The target is a MEKHLA domain-containing protein from the Terrabacteria group.

Target sequence: MIIKLYLLDKIKPKITEISFMIPPVPDTNNQFYLGHINLLRQSYERLIGKTFGPKDLTGLSLAQAIYKAPYVVVSHSTEPDPVFNYANLTAQKLFEFPWAEFCQLPSRQSAEVPNQMERQQLLDTVTRKGFIENYQGIRIAKSGRRFWIKNVTVWNLYDTDGIYQGQGAIYSHWETIG

Starting antibody Fv, with the heavy (HC) and light (LC) chains each numbered sequentially: VH: QVQLVQSGAEVKKPGSSVKVSCKASGGSISVQYVSWVRQAPGQGLEWMGWIFHKLRLTNYAQKFQGRVIITADESSNTAYMELNSLKSEDTAVYYCAKPDEELLIELRGKFGPTFSIWGQGTMVTVSS VL: DIVLTQTPLSLPVSLGDQASISCRSSQSLLNSDGDTYLHWYLQKPGQSPKLLIYKVSNRFSGVPDRFSGSGSGTDFTLKISRVEAEDLGVYFCSQVSGKNRVTFGAGTKLELK

All structures and binding effects here are computed predictions, and none has been measured.

The first edit is HC K110R, in CDR-H3, and the predicted hold on the target is neither tighter nor looser. The lysine rests against T78 in a target loop, and the arginine hydrogen-bonds to the same residue. Exchanging one long, positive side chain for another seems to matter little here, so the starting sequence remains the working design.

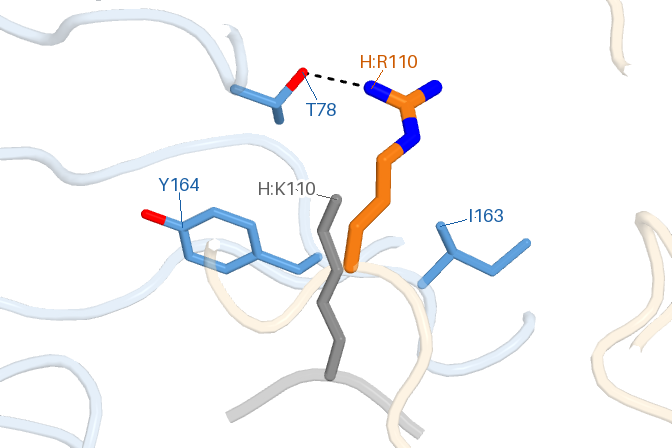
HC K110R near target T78, I163 and Y164, with the old side chain in gray, the new one in orange and target residues in blue. Each close-up shows one of several predicted models, with close polar atoms joined by dashes; the text follows the consensus of the predictions, so the two can differ.

When it comes to HC Y33K, in CDR-H1, predicted binding gets better. Both tyrosine and lysine hydrogen-bond to the backbone of target G162, so the contacts do not explain the gain. A flexible, positive side chain may simply suit a spot close to the acidic target D161. The edit joins the working design.

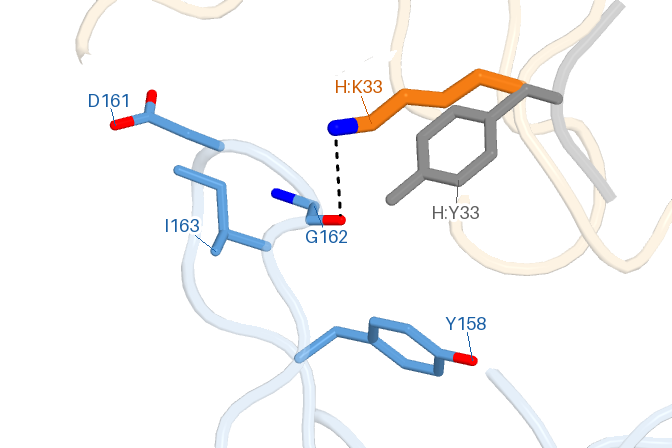
HC Y33K with target Y158, D161, G162 and I163.

The HC R108D variant's predicted affinity drops sharply. In the working design this CDR-H3 arginine lies against target Y164, whereas the short, negative aspartate finds no lasting partner. The binder shifts on the target, HC K110 picks up target I163, and the salt bridge between HC E101 and target R128 is lost. The arginine may therefore help seat the whole loop, and it is retained.

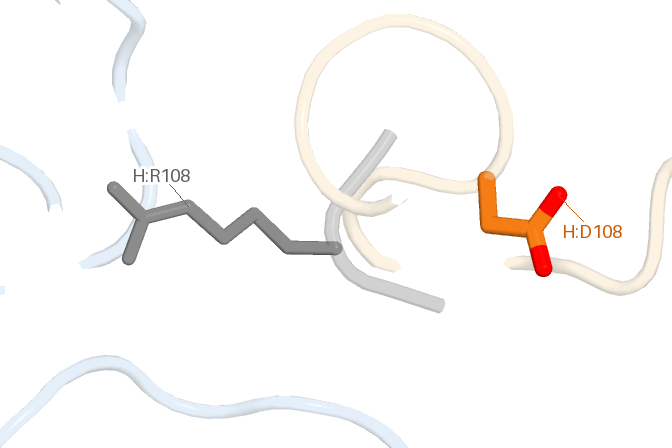
HC R108D, with the old binder laid onto the new pose and no target residue close enough to draw.

For HC V31E, in CDR-H1, the prediction is strongly impaired binding. The valine sits against R128 and K129 on a target helix. Glutamate might seem a natural partner for these positive residues, but it makes no stable contact with the target, although LC N100 gains a hydrogen bond to the backbone of target G162. The position probably offers a nonpolar fit more than a charge pairing, and the edit is dropped.

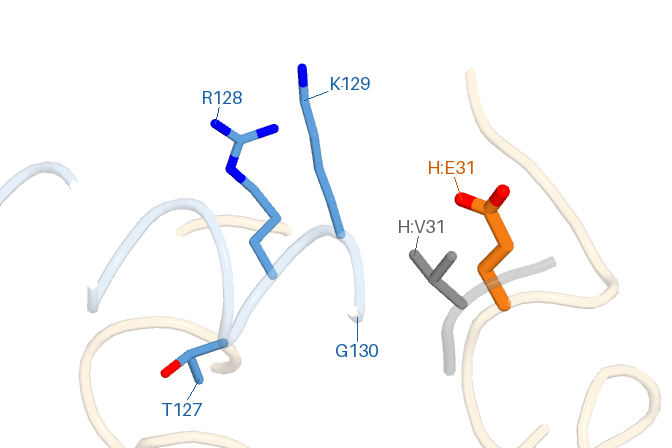
HC V31E with target T127, R128, K129 and G130.

If HC V31W is introduced instead, binding is expected to weaken greatly. Tryptophan gives up target R128 but spreads over L47, K129, G130 and F131, and LC K99 gains a salt bridge with target D161. These added contacts do not account for the loss. Taken with the glutamate result, it suggests a site suited to something both compact and nonpolar, so valine stays.

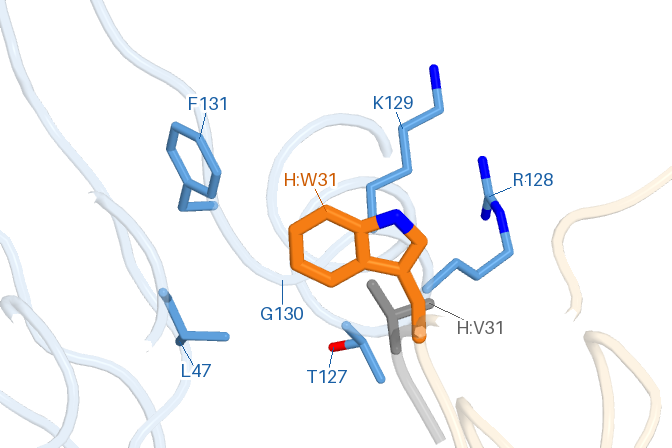
HC V31W with target L47, R128, K129, G130 and F131.

What HC R108G + LC G98K + LC N100R does to predicted binding, relative to the working design, is reduce it severely. Glycine at HC 108 only grazes target Y164, which the arginine lay against. In CDR-L3, position 98 just brushes target I163 as either glycine or lysine. LC R100 keeps the asparagine's contact with I163 but loses its hydrogen bond to the backbone of target D161. Either lost interaction could matter, and the variant is set aside without isolating a cause.

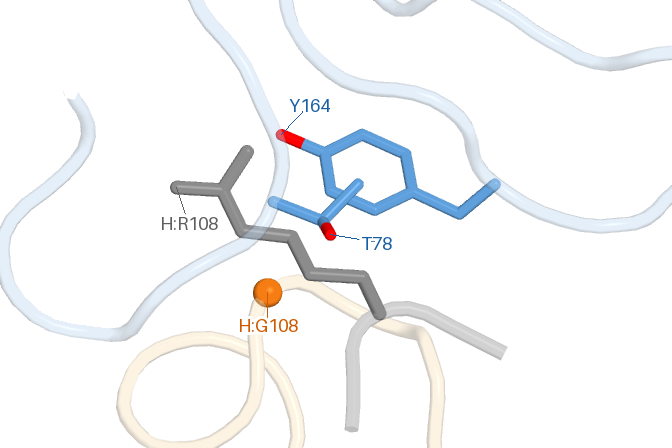
HC R108G near target T78 and Y164, with the old binder laid onto the new pose.

With HC R108E, the modelled hold on the target is much looser. Glutamate reaches farther than aspartate, yet it scarcely meets target Y164, and the binder again moves. The two acidic substitutions together suggest that this position needs a positive charge, a longer reach or both. The working design is unchanged.

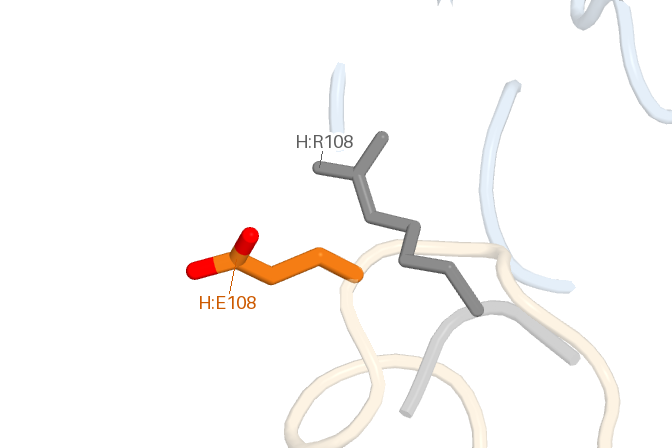
HC R108E, with the old binder laid onto the new pose and no target residue within drawing range.

As for HC F52Y + HC K54S + HC L55M, all in CDR-H2, predicted binding gets far worse. In the working design, F52 rests on Y158 in a target strand, K54 rests on L47 in a target helix, and L55 spans target R46, L47 and Y158. The variant cannot be placed reliably on the target, so its contacts are uncertain. This largely nonpolar patch appears sensitive, but no single edit can be blamed, and the combination is discarded.

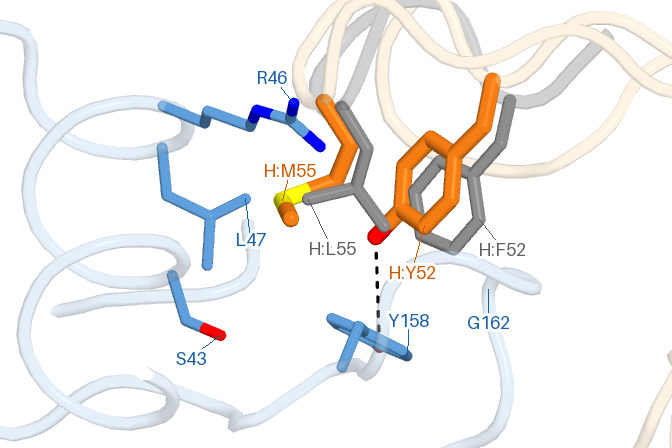
HC L55M and HC F52Y with target S43, R46, L47, Y158 and G162.

The computed affinity of the HC R108K + HC G109I + HC K110F variant falls steeply. Position 108 moves from target Y164 to P80. Position 109, which as glycine skims target G162, I163 and Y164, now only skims T127. Position 110 leaves target T78, and its phenylalanine hardly reaches Y164. Replacing a flexible glycine with a branched residue could reshape CDR-H3, but the effects cannot be separated, and none of these edits is kept.

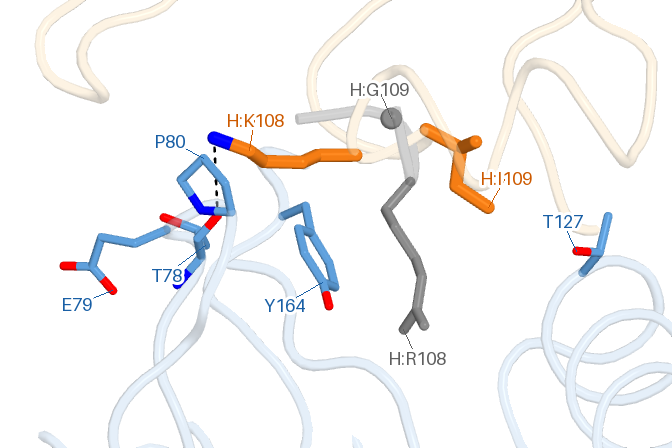
HC R108K and HC G109I near target T78, P80, T127 and Y164, with the old binder laid onto the new pose.

Modelling HC F52R gives badly impaired binding. The phenylalanine lies against target Y158, and with arginine there is no dependable model of the complex. A flexible, charged side chain is plausibly a poor substitute for a ring-to-ring contact, so phenylalanine stays.

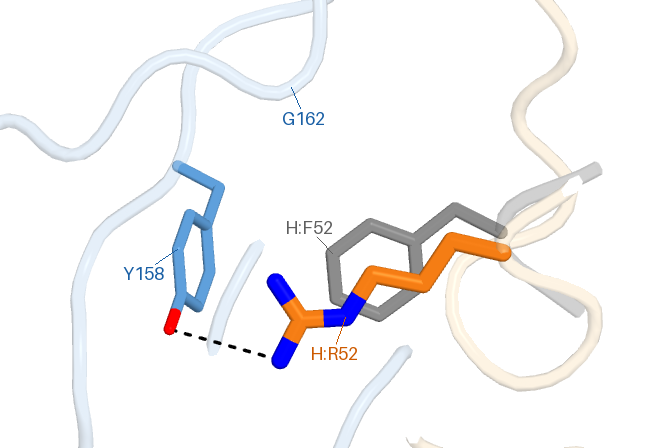
HC F52R with target Y158 and G162.

If HC L57T + HC K110R + LC L38R is introduced, binding is predicted to improve. In CDR-H2, L57 only brushes target T160, D161 and G162, while the smaller, polar threonine settles against D161. Position 110 moves from target T78 to Y164, whose ring can suit an arginine. LC 38, in CDR-L1, has no consistent target contact before or after. K110R alone was neutral in the starting design, but that does not establish which edit helps here. All three enter the working design.

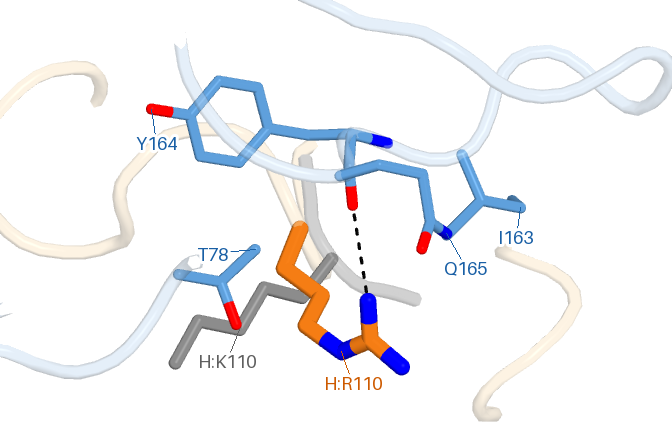
HC K110R with target T78, I163, Y164 and Q165.

Relative to this working design, HC L55M improves predicted binding. Methionine keeps the leucine's contacts with target R46, L47 and Y158, extends to S43, and gains a backbone hydrogen bond with R46. Neighboring HC R56 also comes to rest against target R46, despite their like charges. The unbranched, flexible side chain probably follows the helix surface more closely. The edit is carried forward, and its result suggests that methionine alone was not the trouble in the earlier CDR-H2 combination.

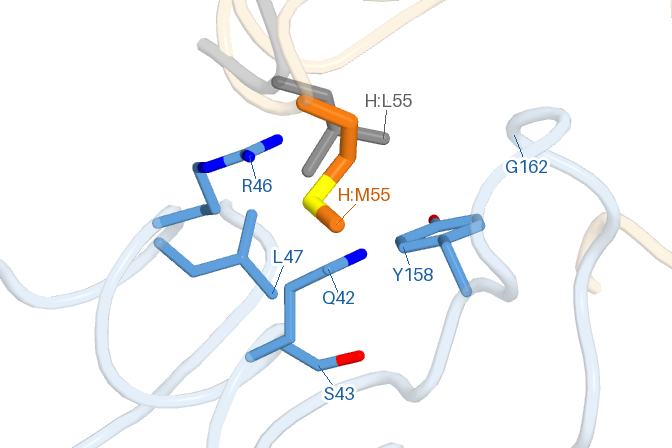
HC L55M with target Q42, S43, R46, L47 and Y158.

The change HC R108K leaves the predicted hold about the same. By now the arginine hydrogen-bonds to target Q120 and rests on L123, both in a helix. Lysine instead hydrogen-bonds to the backbone of target P80, while HC E101 gains contact with target T127 and HC I105 with L123. Either long, positive residue seems able to find a partner here, unlike the acidic ones tried earlier. The working design keeps arginine.

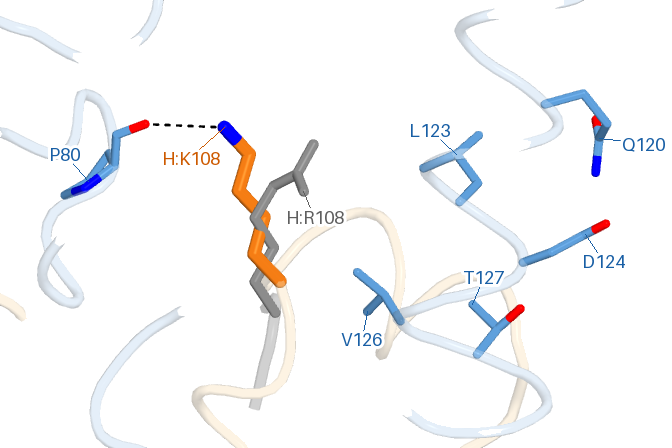
HC R108K with target P80, Q120, L123, D124 and T127.

When it comes to HC M55H, predicted binding gets much worse. Methionine fits against target S43, R46, L47 and Y158, but the histidine variant yields no trustworthy binding arrangement. Since leucine and methionine are both accommodated, a rigid, polar ring is probably ill suited to this surface. Methionine is retained.

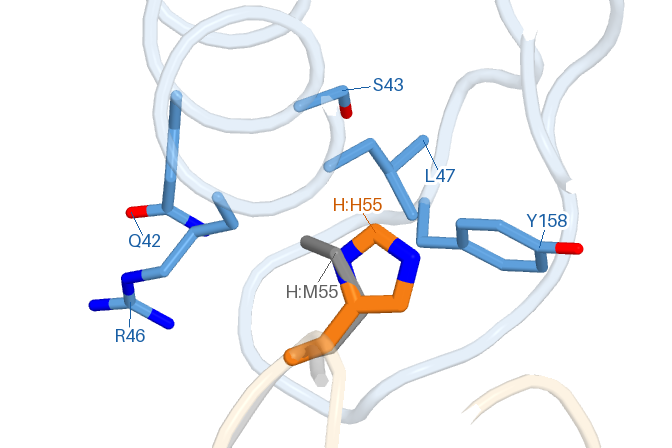
HC M55H near target S43, R46, L47 and Y158, with the variant laid onto the earlier design's pose.

The HC F52N variant's expected affinity decreases markedly. Where phenylalanine lies firmly against target Y158, the small, polar asparagine makes only glancing contact. Together with the arginine result, this points to a need for a large nonpolar side chain, and the edit is not adopted.

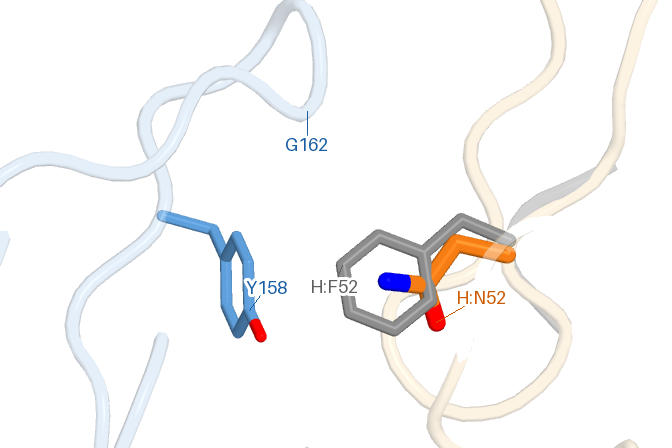
HC F52N with target Y158 and G162.

The best design overall carries HC Y33K + HC L55M + HC L57T + HC K110R + LC L38R. It is predicted to bind far better than the start, and its interface is modelled with confidence.

Final sequence: VH: QVQLVQSGAEVKKPGSSVKVSCKASGGSISVQKVSWVRQAPGQGLEWMGWIFHKMRTTNYAQKFQGRVIITADESSNTAYMELNSLKSEDTAVYYCAKPDEELLIELRGRFGPTFSIWGQGTMVTVSS VL: DIVLTQTPLSLPVSLGDQASISCRSSQSLLNSDGDTYRHWYLQKPGQSPKLLIYKVSNRFSGVPDRFSGSGSGTDFTLKISRVEAEDLGVYFCSQVSGKNRVTFGAGTKLELK

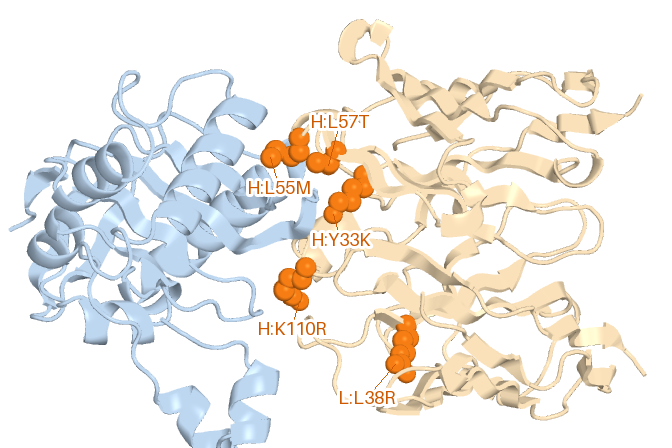
The whole final complex, with the target in pale blue, the binder in pale orange and the side chains that differ from the start as orange spheres.

The predictions favor a binder that covers target Y158 and the helix bearing S43, R46 and L47 with mostly nonpolar CDR-H2 side chains: phenylalanine at HC 52 and a flexible methionine at HC 55, with HC K54 resting on L47. They also favor a compact valine at HC 31 against target K129, and lysine over tyrosine at HC 33, bonded to the backbone of target G162. In CDR-H3 they favor a long, positive residue at HC 108, while HC 110 accepts lysine or arginine near target T78 and Y164.

HC T57, against target D161 and G162, was tested only in combination. HC E101, paired with target R128, and HC I105, against target D124 and R128, were never varied. The light chain's direct contribution is LC N100 against target I163.

The predictions argue against acidic residues at HC 108, glutamate or tryptophan at HC 31, arginine or asparagine at HC 52, and histidine at HC 55. On this target, neither extra contacts nor a nearby opposite charge is enough to ensure better predicted binding.